Side-chain requirements of a nanobody against a DUF4265 domain-containing protein

The starting design is a 116-residue nanobody that meets its target, a DUF4265 domain-containing protein, through its three complementarity-determining regions (CDRs) and part of its framework. All structures and binding changes described here are computed, and none has been measured.

Target sequence: MSVRYLYTTLNSGRVIADTDTFLSEGKQQWPDCRTISVASADREVDVEILTPPDGASTIISHFRDGRLISVGGADFEEAADIAVWVRSLNPDPNLMLWFTTNSFDGHTVLTPGITAQEVIDQWVDHREHDPFVEYPEYLS

Starting binder: QLQLVESGGGLVQAGGSMRLSCAASGTISDDIVGWHRQAPGKQRELVAKIFRYVTSYDDSVKGRFTISRDNTKNTVYLQMNSLKVEDTAVYYCAAVNPGGGMKKYWGQGTQVTVSS

In silico complex, binder last:
Amino acid sequence: MSVRYLYTTLNSGRVIADTDTFLSEGKQQWPDCRTISVASADREVDVEILTPPDGASTIISHFRDGRLISVGGADFEEAADIAVWVRSLNPDPNLMLWFTTNSFDGHTVLTPGITAQEVIDQWVDHREHDPFVEYPEYLS
Amino acid sequence: QLQLVESGGGLVQAGGSMRLSCAASGTISDDIVGWHRQAPGKQRELVAKIFRYVTSYDDSVKGRFTISRDNTKNTVYLQMNSLKVEDTAVYYCAAVNPGGGMKKYWGQGTQVTVSS
């Protein structure tokens, strides 16, 4: 039932951030966060940051290959704020990133310097614009 | 260009199971890969899709169908259980690379016929 937000590279061979960068930048962004290391090499997630603002905790999970971050316990506005931070982790203008959900019901292309309001405003609803059906001119 | 070949279709009795395979001629690990179906006289509809570690299903097949992938074989599977007559259709595999201009590649399709 809960929505998980995903932040993923679209370029083979490029990463959002390695584990150490994710942790160091995350601790700078959320100084009061807690971190959890996932010890099992069988798990795709290797570390998580728990950001305990007032209210429910947000869990930001880093995938071992550096190409996917997921967020649980956040609403759309919170996930958009996190998207701005995620985009900042790799300033390469050729890095293509999507902000999406665990059901692929929409996406925003995360361009360098994107603002949280732009993340929200540029959301493409896949029920209206199915990427399997339409030419991607609305995505460029 | 990327080629997709479906296999595994055929005739099955209602309540039965069948597994479809979609073999790609190249790497699809970064693609959104979907199974679609088209029954006679109906529009082609998305049944299931997979991207990275996330899957999505049409409501009509949730709990009965499972999409999965094996990136070492460049192959995506559709496991179909508890088959119903209304699942009868031509099943198509499609792949779209979002970072490659969203160009879509289709397979030729494989017939699935569910008899009562």

Numbering is sequential along each chain rather than by an antibody scheme. Binder residues Ile32, His36, Lys49, Ala94, Val96 and Lys104 gather around Phe132 in a target loop. CDR2 covers target Phe104, in another loop, and reaches the target's strands at Leu6, Thr8, Phe63 and Leu68. CDR1 and CDR3 both touch target Trp98, and CDR1 forms a salt bridge with target Arg67. Each mutant is built on and compared with the baseline, the best design so far.

(1) The first mutant has tyrosine in place of binder Asp30, the CDR1 residue paired with target Arg67. Modelling suggests that the swap greatly loosens binding. No reliable pose emerges, perhaps because a bulky neutral ring cannot reproduce the salt bridge.

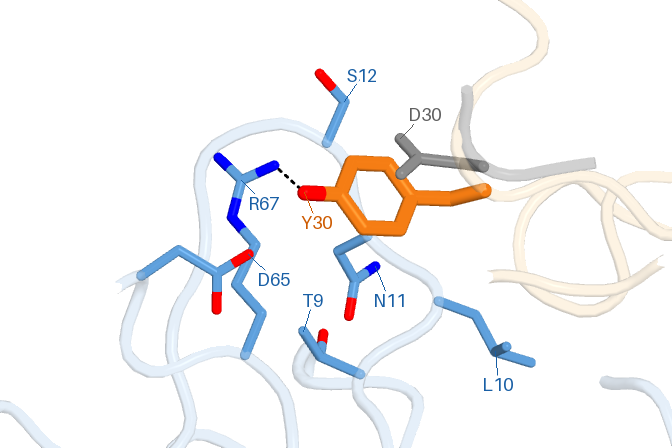
Tyrosine (orange) in place of binder Asp30 (gray), with target residues including Asp65 and Arg67 (blue). Here and below, any dashes link polar atoms that lie close in one sampled model; only those that persist from model to model count as bonds in the text.

(2) Asparagine in place of binder Asp30 puts an amide where a carboxylate meets target Arg67. Relative to the baseline, this mutant is predicted to bind far worse. Its placement is uncertain, but because the side chains are similar in shape, the result suggests that charge matters here.

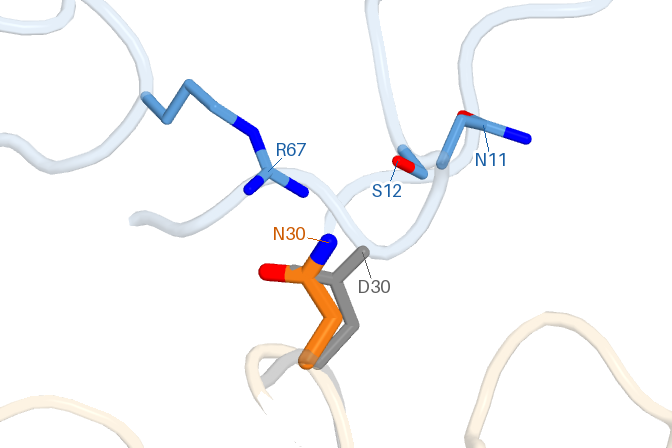
Asparagine in place of binder Asp30, overlaid on the earlier pose, with target Asn11, Ser12 and Arg67.

(3) In CDR2, asparagine stands in place of Ser56, which hydrogen-bonds to the backbone of target Ser103. With this swap in the sequence, affinity is expected to be higher, and the mutant becomes the baseline. Asn56 keeps the bond and also rests against target Phe104. That packing plausibly outweighs the loss of a hydrogen bond from binder Lys49 to the backbone of the same phenylalanine.

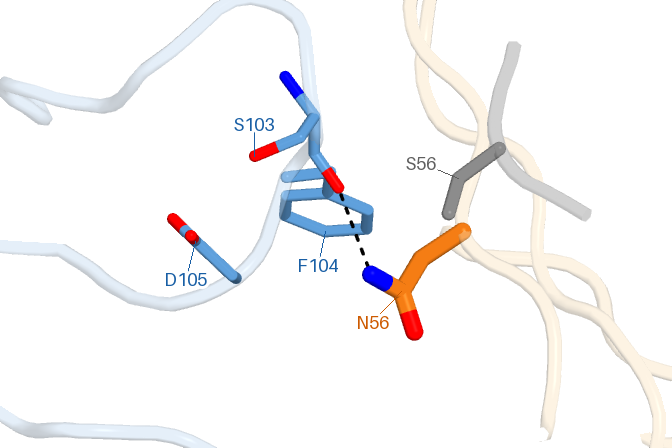
Asparagine in place of binder Ser56, with target Ser103, Phe104 and Asp105.

(4) Valine in place of Ile32 shortens a CDR1 side chain that now touches target Trp98, Phe104 and Phe132. Affinity is estimated to be far below that of the baseline. The binder has no dependable pose, so the reason is conjectural, but isoleucine's extra carbon may be needed to fill the space among the rings.

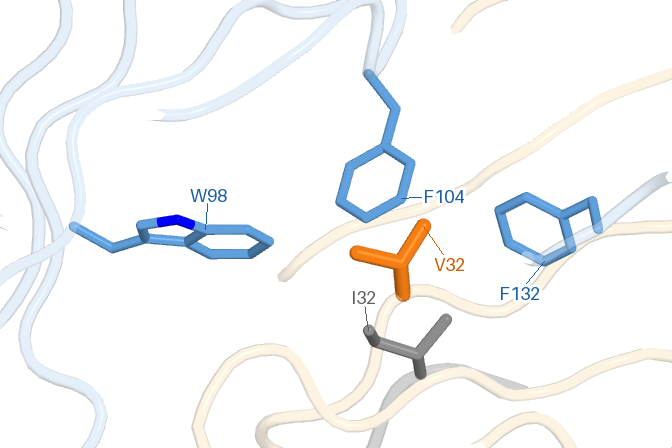
Valine in place of binder Ile32, with target Trp98, Phe104 and Phe132.

(5) Asparagine in place of binder Ile32 offers a polar group to the same aromatic cluster. Binding drops sharply in the model, which cannot settle on a complex. An amide buried there would probably give up water without finding good hydrogen-bonding partners.

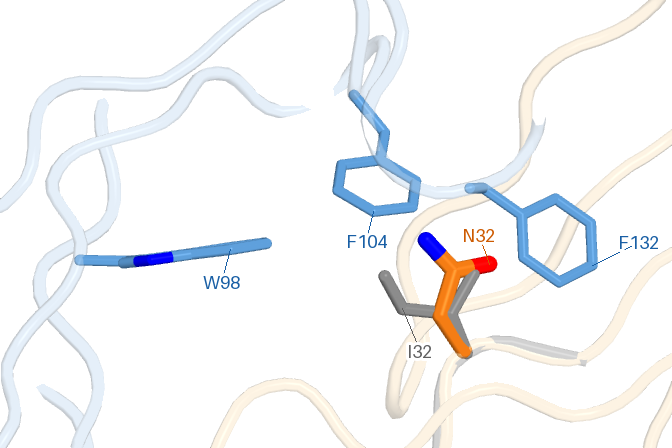
Asparagine in place of binder Ile32, overlaid on the earlier pose, with target Trp98, Phe104 and Phe132.

(6) Histidine stands in place of CDR2 Lys49, which in the baseline lies against target Phe104 and Phe132 and hydrogen-bonds to target His126. The prediction classes this mutant as affinity-reducing. His49 retains only the Phe132 contact, and binder Phe51 parts from target Trp98 and Phe104. Binder Asn56 trades its hydrogen bond to target Ser103 for simple packing. Histidine may lack the reach to keep CDR2 seated.

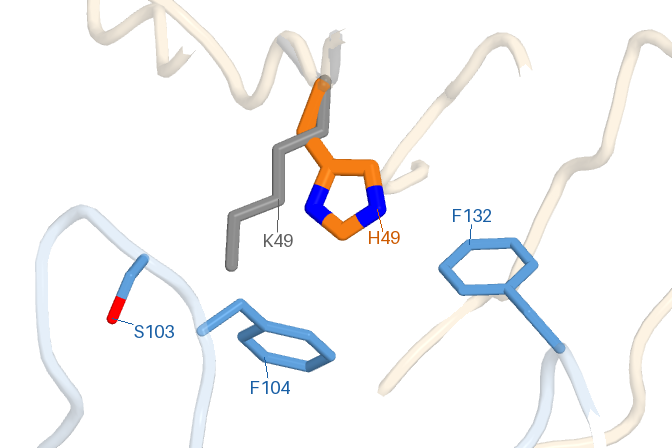
Histidine in place of binder Lys49, with the old binder overlaid on the new pose beside target Ser103, Phe104 and Phe132.

(7) Tyrosine in place of Phe51 adds a hydroxyl to a CDR2 ring touching target Thr8, Leu10, Trp98 and Phe104. The calculation points to much looser binding than the baseline's and leaves the pose unresolved. This largely nonpolar site may have little room for the hydroxyl.

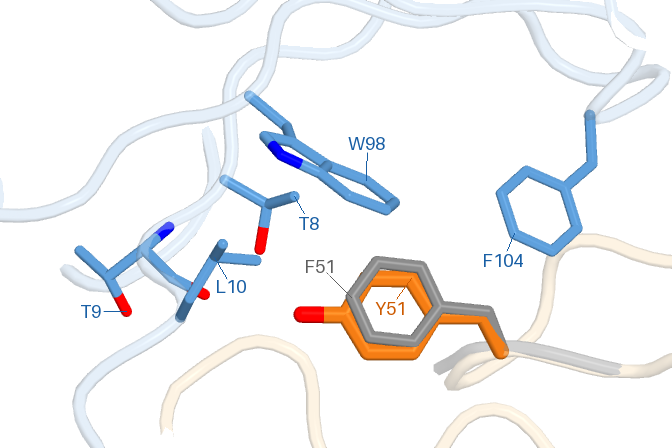
Tyrosine in place of binder Phe51, overlaid on the earlier pose, with target Thr8, Leu10, Trp98 and Phe104.

(8) In CDR3, isoleucine in place of Ala94 enlarges a side chain adjoining target Phe132. By prediction, this mutant probably binds worse than the baseline. Ile94 still touches the ring, but binder Lys49 loses its hydrogen bond to target His126, suggesting that the added bulk disturbs the neighbouring fit.

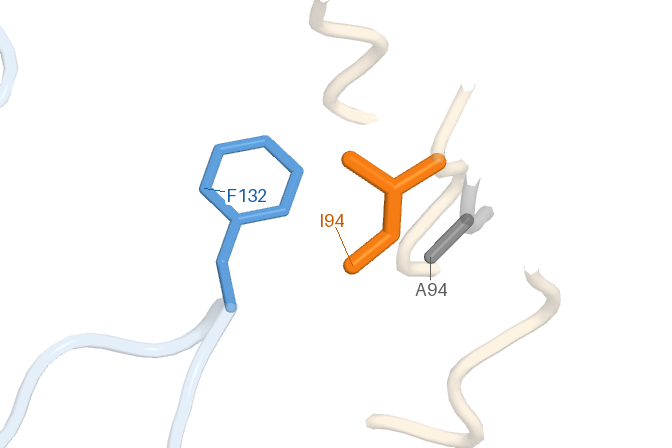
Isoleucine in place of binder Ala94, with target Phe132.

(9) Tryptophan stands in place of CDR2 Tyr53, which contacts target Glu44, Phe63 and Leu68 and hydrogen-bonds to the glutamate. Once the swap is made, expected affinity is far lower. No trustworthy pose is found. The larger indole may be unable to match tyrosine's combination of packing and hydrogen-bond geometry.

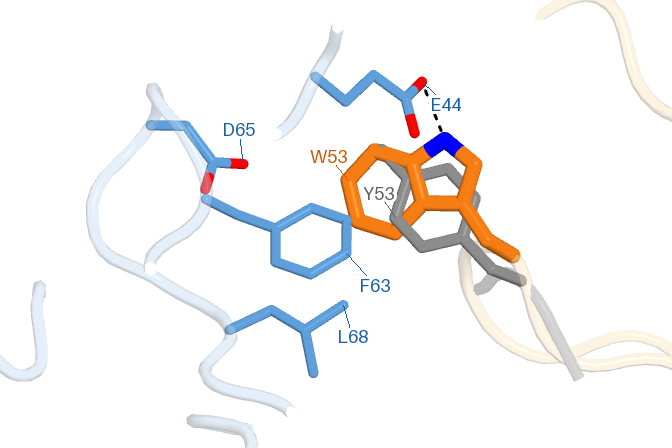
Tryptophan in place of binder Tyr53, with target Glu44, Phe63, Asp65 and Leu68.

(10) This mutant has leucine in place of CDR2 Arg52. In the baseline, the arginine hydrogen-bonds to target Thr8, forms a salt bridge with target Asp65 and lies against the like-charged target Arg67. Estimated affinity is far lower, and the binder cannot be placed with confidence. Arginine's polar contacts seem to be worth more than any relief from repulsion.

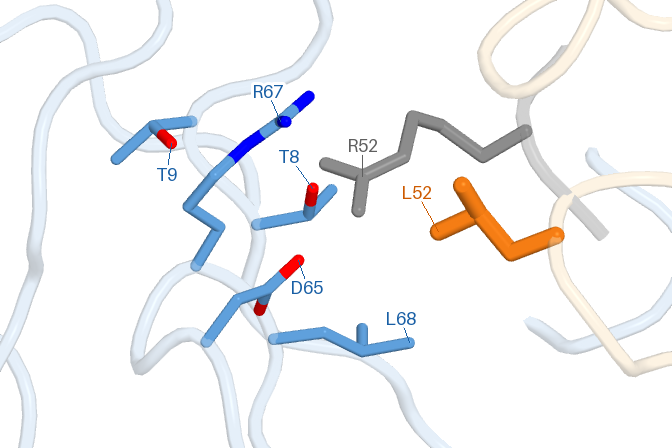
Leucine in place of binder Arg52, with target Thr8, Asp65 and Arg67.

(11) Tryptophan in place of binder Ile32 brings an aromatic side chain to the position touching target Trp98, Phe104 and Phe132. Modelled binding falls steeply. There is no firm pose to inspect, but the indole is probably too large for a space that isoleucine fits closely.

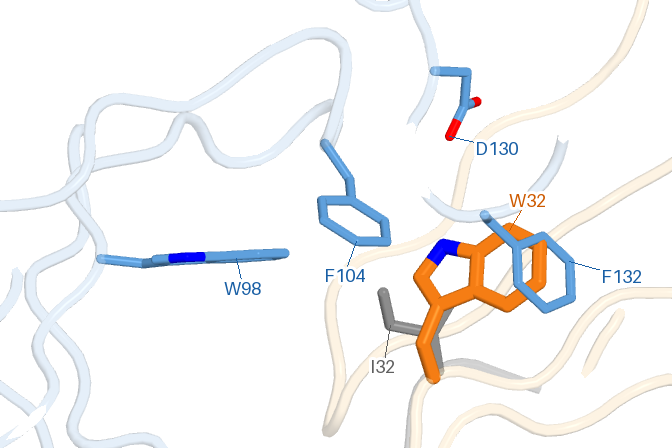
Tryptophan in place of binder Ile32, overlaid on the earlier pose, with target Trp98, Phe104 and Phe132.

(12) Glycine in place of binder Phe51 removes the side chain that meets target Thr8, Leu10, Trp98 and Phe104. The swap is computed to reduce affinity. Gly51 makes no consistent contact, and the binder adopts a different pose, which suggests that the ring helps set its orientation.

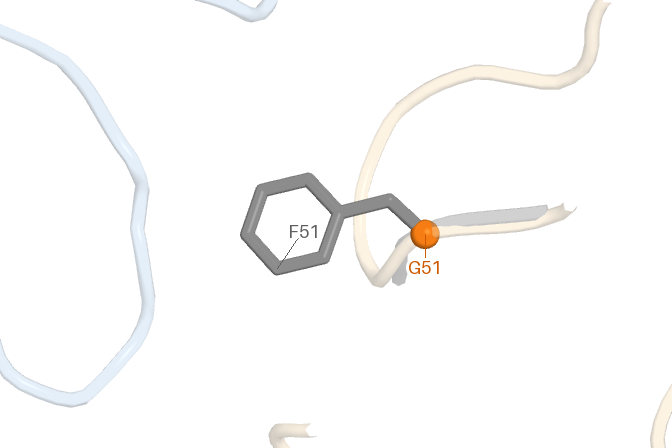
Glycine in place of binder Phe51, with the old binder overlaid on the new pose and no target residue near enough to draw.

(13) Tyrosine stands in place of binder Asn56, which bonds to the backbone of target Ser103 and touches target Phe104. Modelling indicates greatly weakened binding, with no well-defined complex. The position may accommodate a compact polar group but not a ring that carries its hydroxyl much farther out.

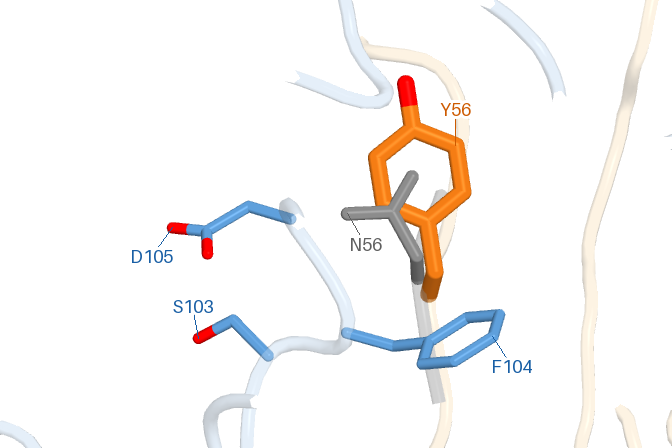
Tyrosine in place of binder Asn56, with target Ser103, Phe104 and Asp105.

(14) Arginine in place of binder Tyr53 introduces a positive charge where tyrosine meets target Glu44, Phe63 and Leu68. Against the baseline, it is predicted to bind far worse, and its pose remains in doubt. Any attraction to the glutamate apparently cannot replace the fit of the phenol ring.

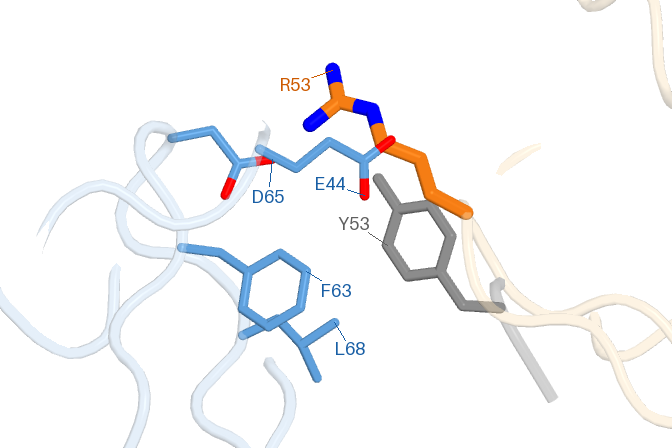
Arginine in place of binder Tyr53, with target Glu44, Phe63, Asp65 and Leu68.

(15) Asparagine in place of Asp31 neutralizes a CDR1 residue that has no persistent target contact. With this swap, affinity is expected to be far higher, and the mutant becomes the baseline. Asn31 likewise lacks a stable contact, but binder Lys49 regains its bond to the backbone of target Phe104 and packs against target His126. Local contacts do not explain the gain, which may arise indirectly through charge or loop shape.

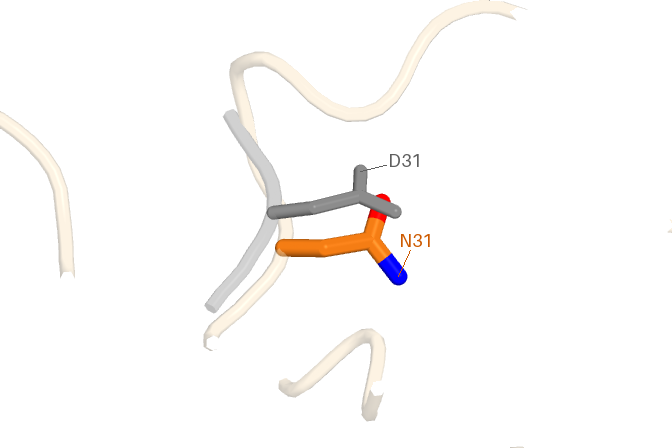
Asparagine in place of binder Asp31, with no target residue near enough to draw.

(16) Isoleucine stands in place of binder Phe51, which now touches target Leu10, Trp98 and Phe104. Affinity is estimated to lie far below that of the new baseline, and no convincing pose results. Hydrophobicity alone seems insufficient without phenylalanine's flat shape.

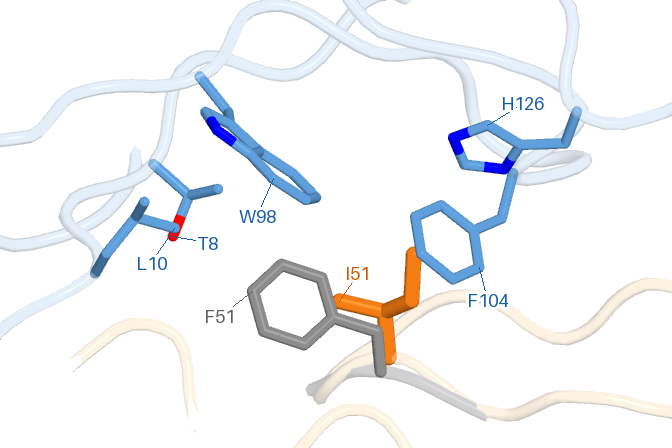
Isoleucine in place of binder Phe51, overlaid on the earlier pose, with target Leu10, Trp98 and Phe104.

(17) Isoleucine in place of Ala95 enlarges a CDR3 residue that only grazes target Phe132. Computed binding drops greatly, and the arrangement of the complex is unclear. So marginal a contact does not explain the loss, although a branched side chain might distort the base of CDR3.

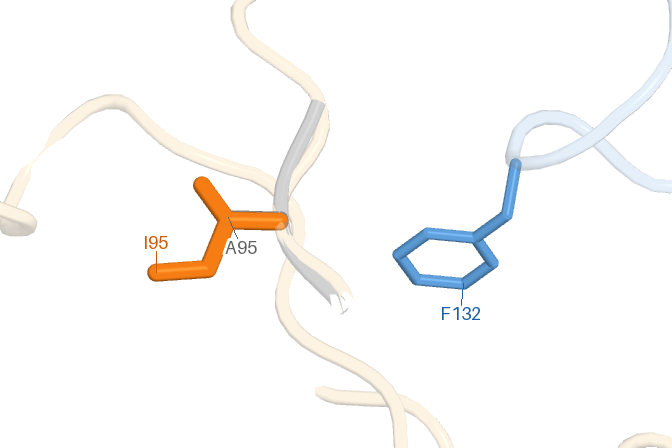
Isoleucine in place of binder Ala95, overlaid on the earlier pose, with target Phe132.

(18) Glutamate in place of binder Asp30 lengthens the acidic partner of target Arg67 by a methylene group. The prediction classes it as strongly affinity-reducing and yields no secure pose. Together with the tyrosine and asparagine mutants, this suggests that the salt bridge depends on both charge and length.

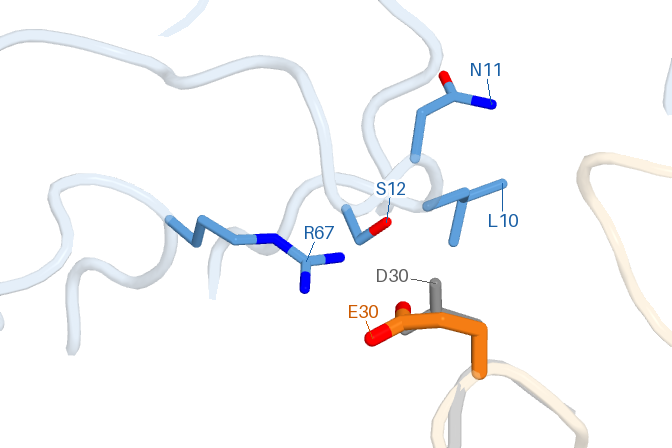
Glutamate in place of binder Asp30, overlaid on the earlier pose, with target Asn11, Ser12 and Arg67.

The best design overall is mutant 15, which carries asparagine in place of both Asp31 and Ser56. It is predicted to bind far better than the starting design, with moderate confidence in its modelled interface.

Final binder: QLQLVESGGGLVQAGGSMRLSCAASGTISDNIVGWHRQAPGKQRELVAKIFRYVTNYDDSVKGRFTISRDNTKNTVYLQMNSLKVEDTAVYYCAAVNPGGGMKKYWGQGTQVTVSS

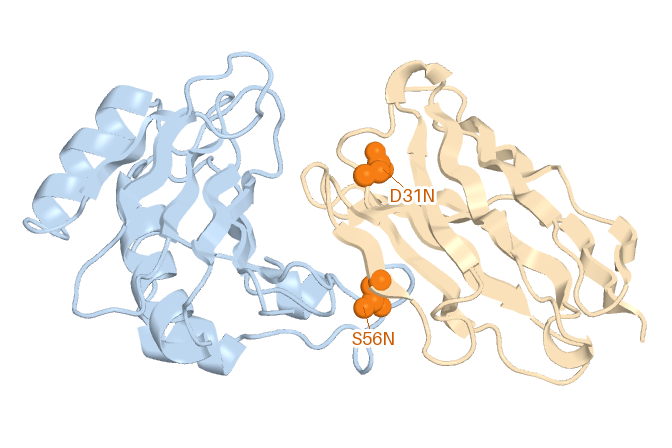
The final complex, with the target in pale blue, the binder in pale orange, and binder Asn31 and Asn56 as orange spheres.

The predictions favor a binder that closely fits target Trp98, Phe104 and Phe132, with isoleucine at binder position 32, phenylalanine at 51, a long lysine at 49 and small alanines at 94 and 95. Around this core, they favor a short acid at 30 for target Arg67, arginine at 52 for target Thr8, and tyrosine at 53 against target Phe63 and Leu68. Asparagine is preferred at binder position 56, where it combines a backbone hydrogen bond with packing, and at 31, where its benefit appears indirect. The swaps to avoid add bulk at these contacts, put polar groups into the aromatic core, or strip away established packing or charge pairing. At binder positions 30, 32 and 51, even conservative swaps carry a large predicted cost.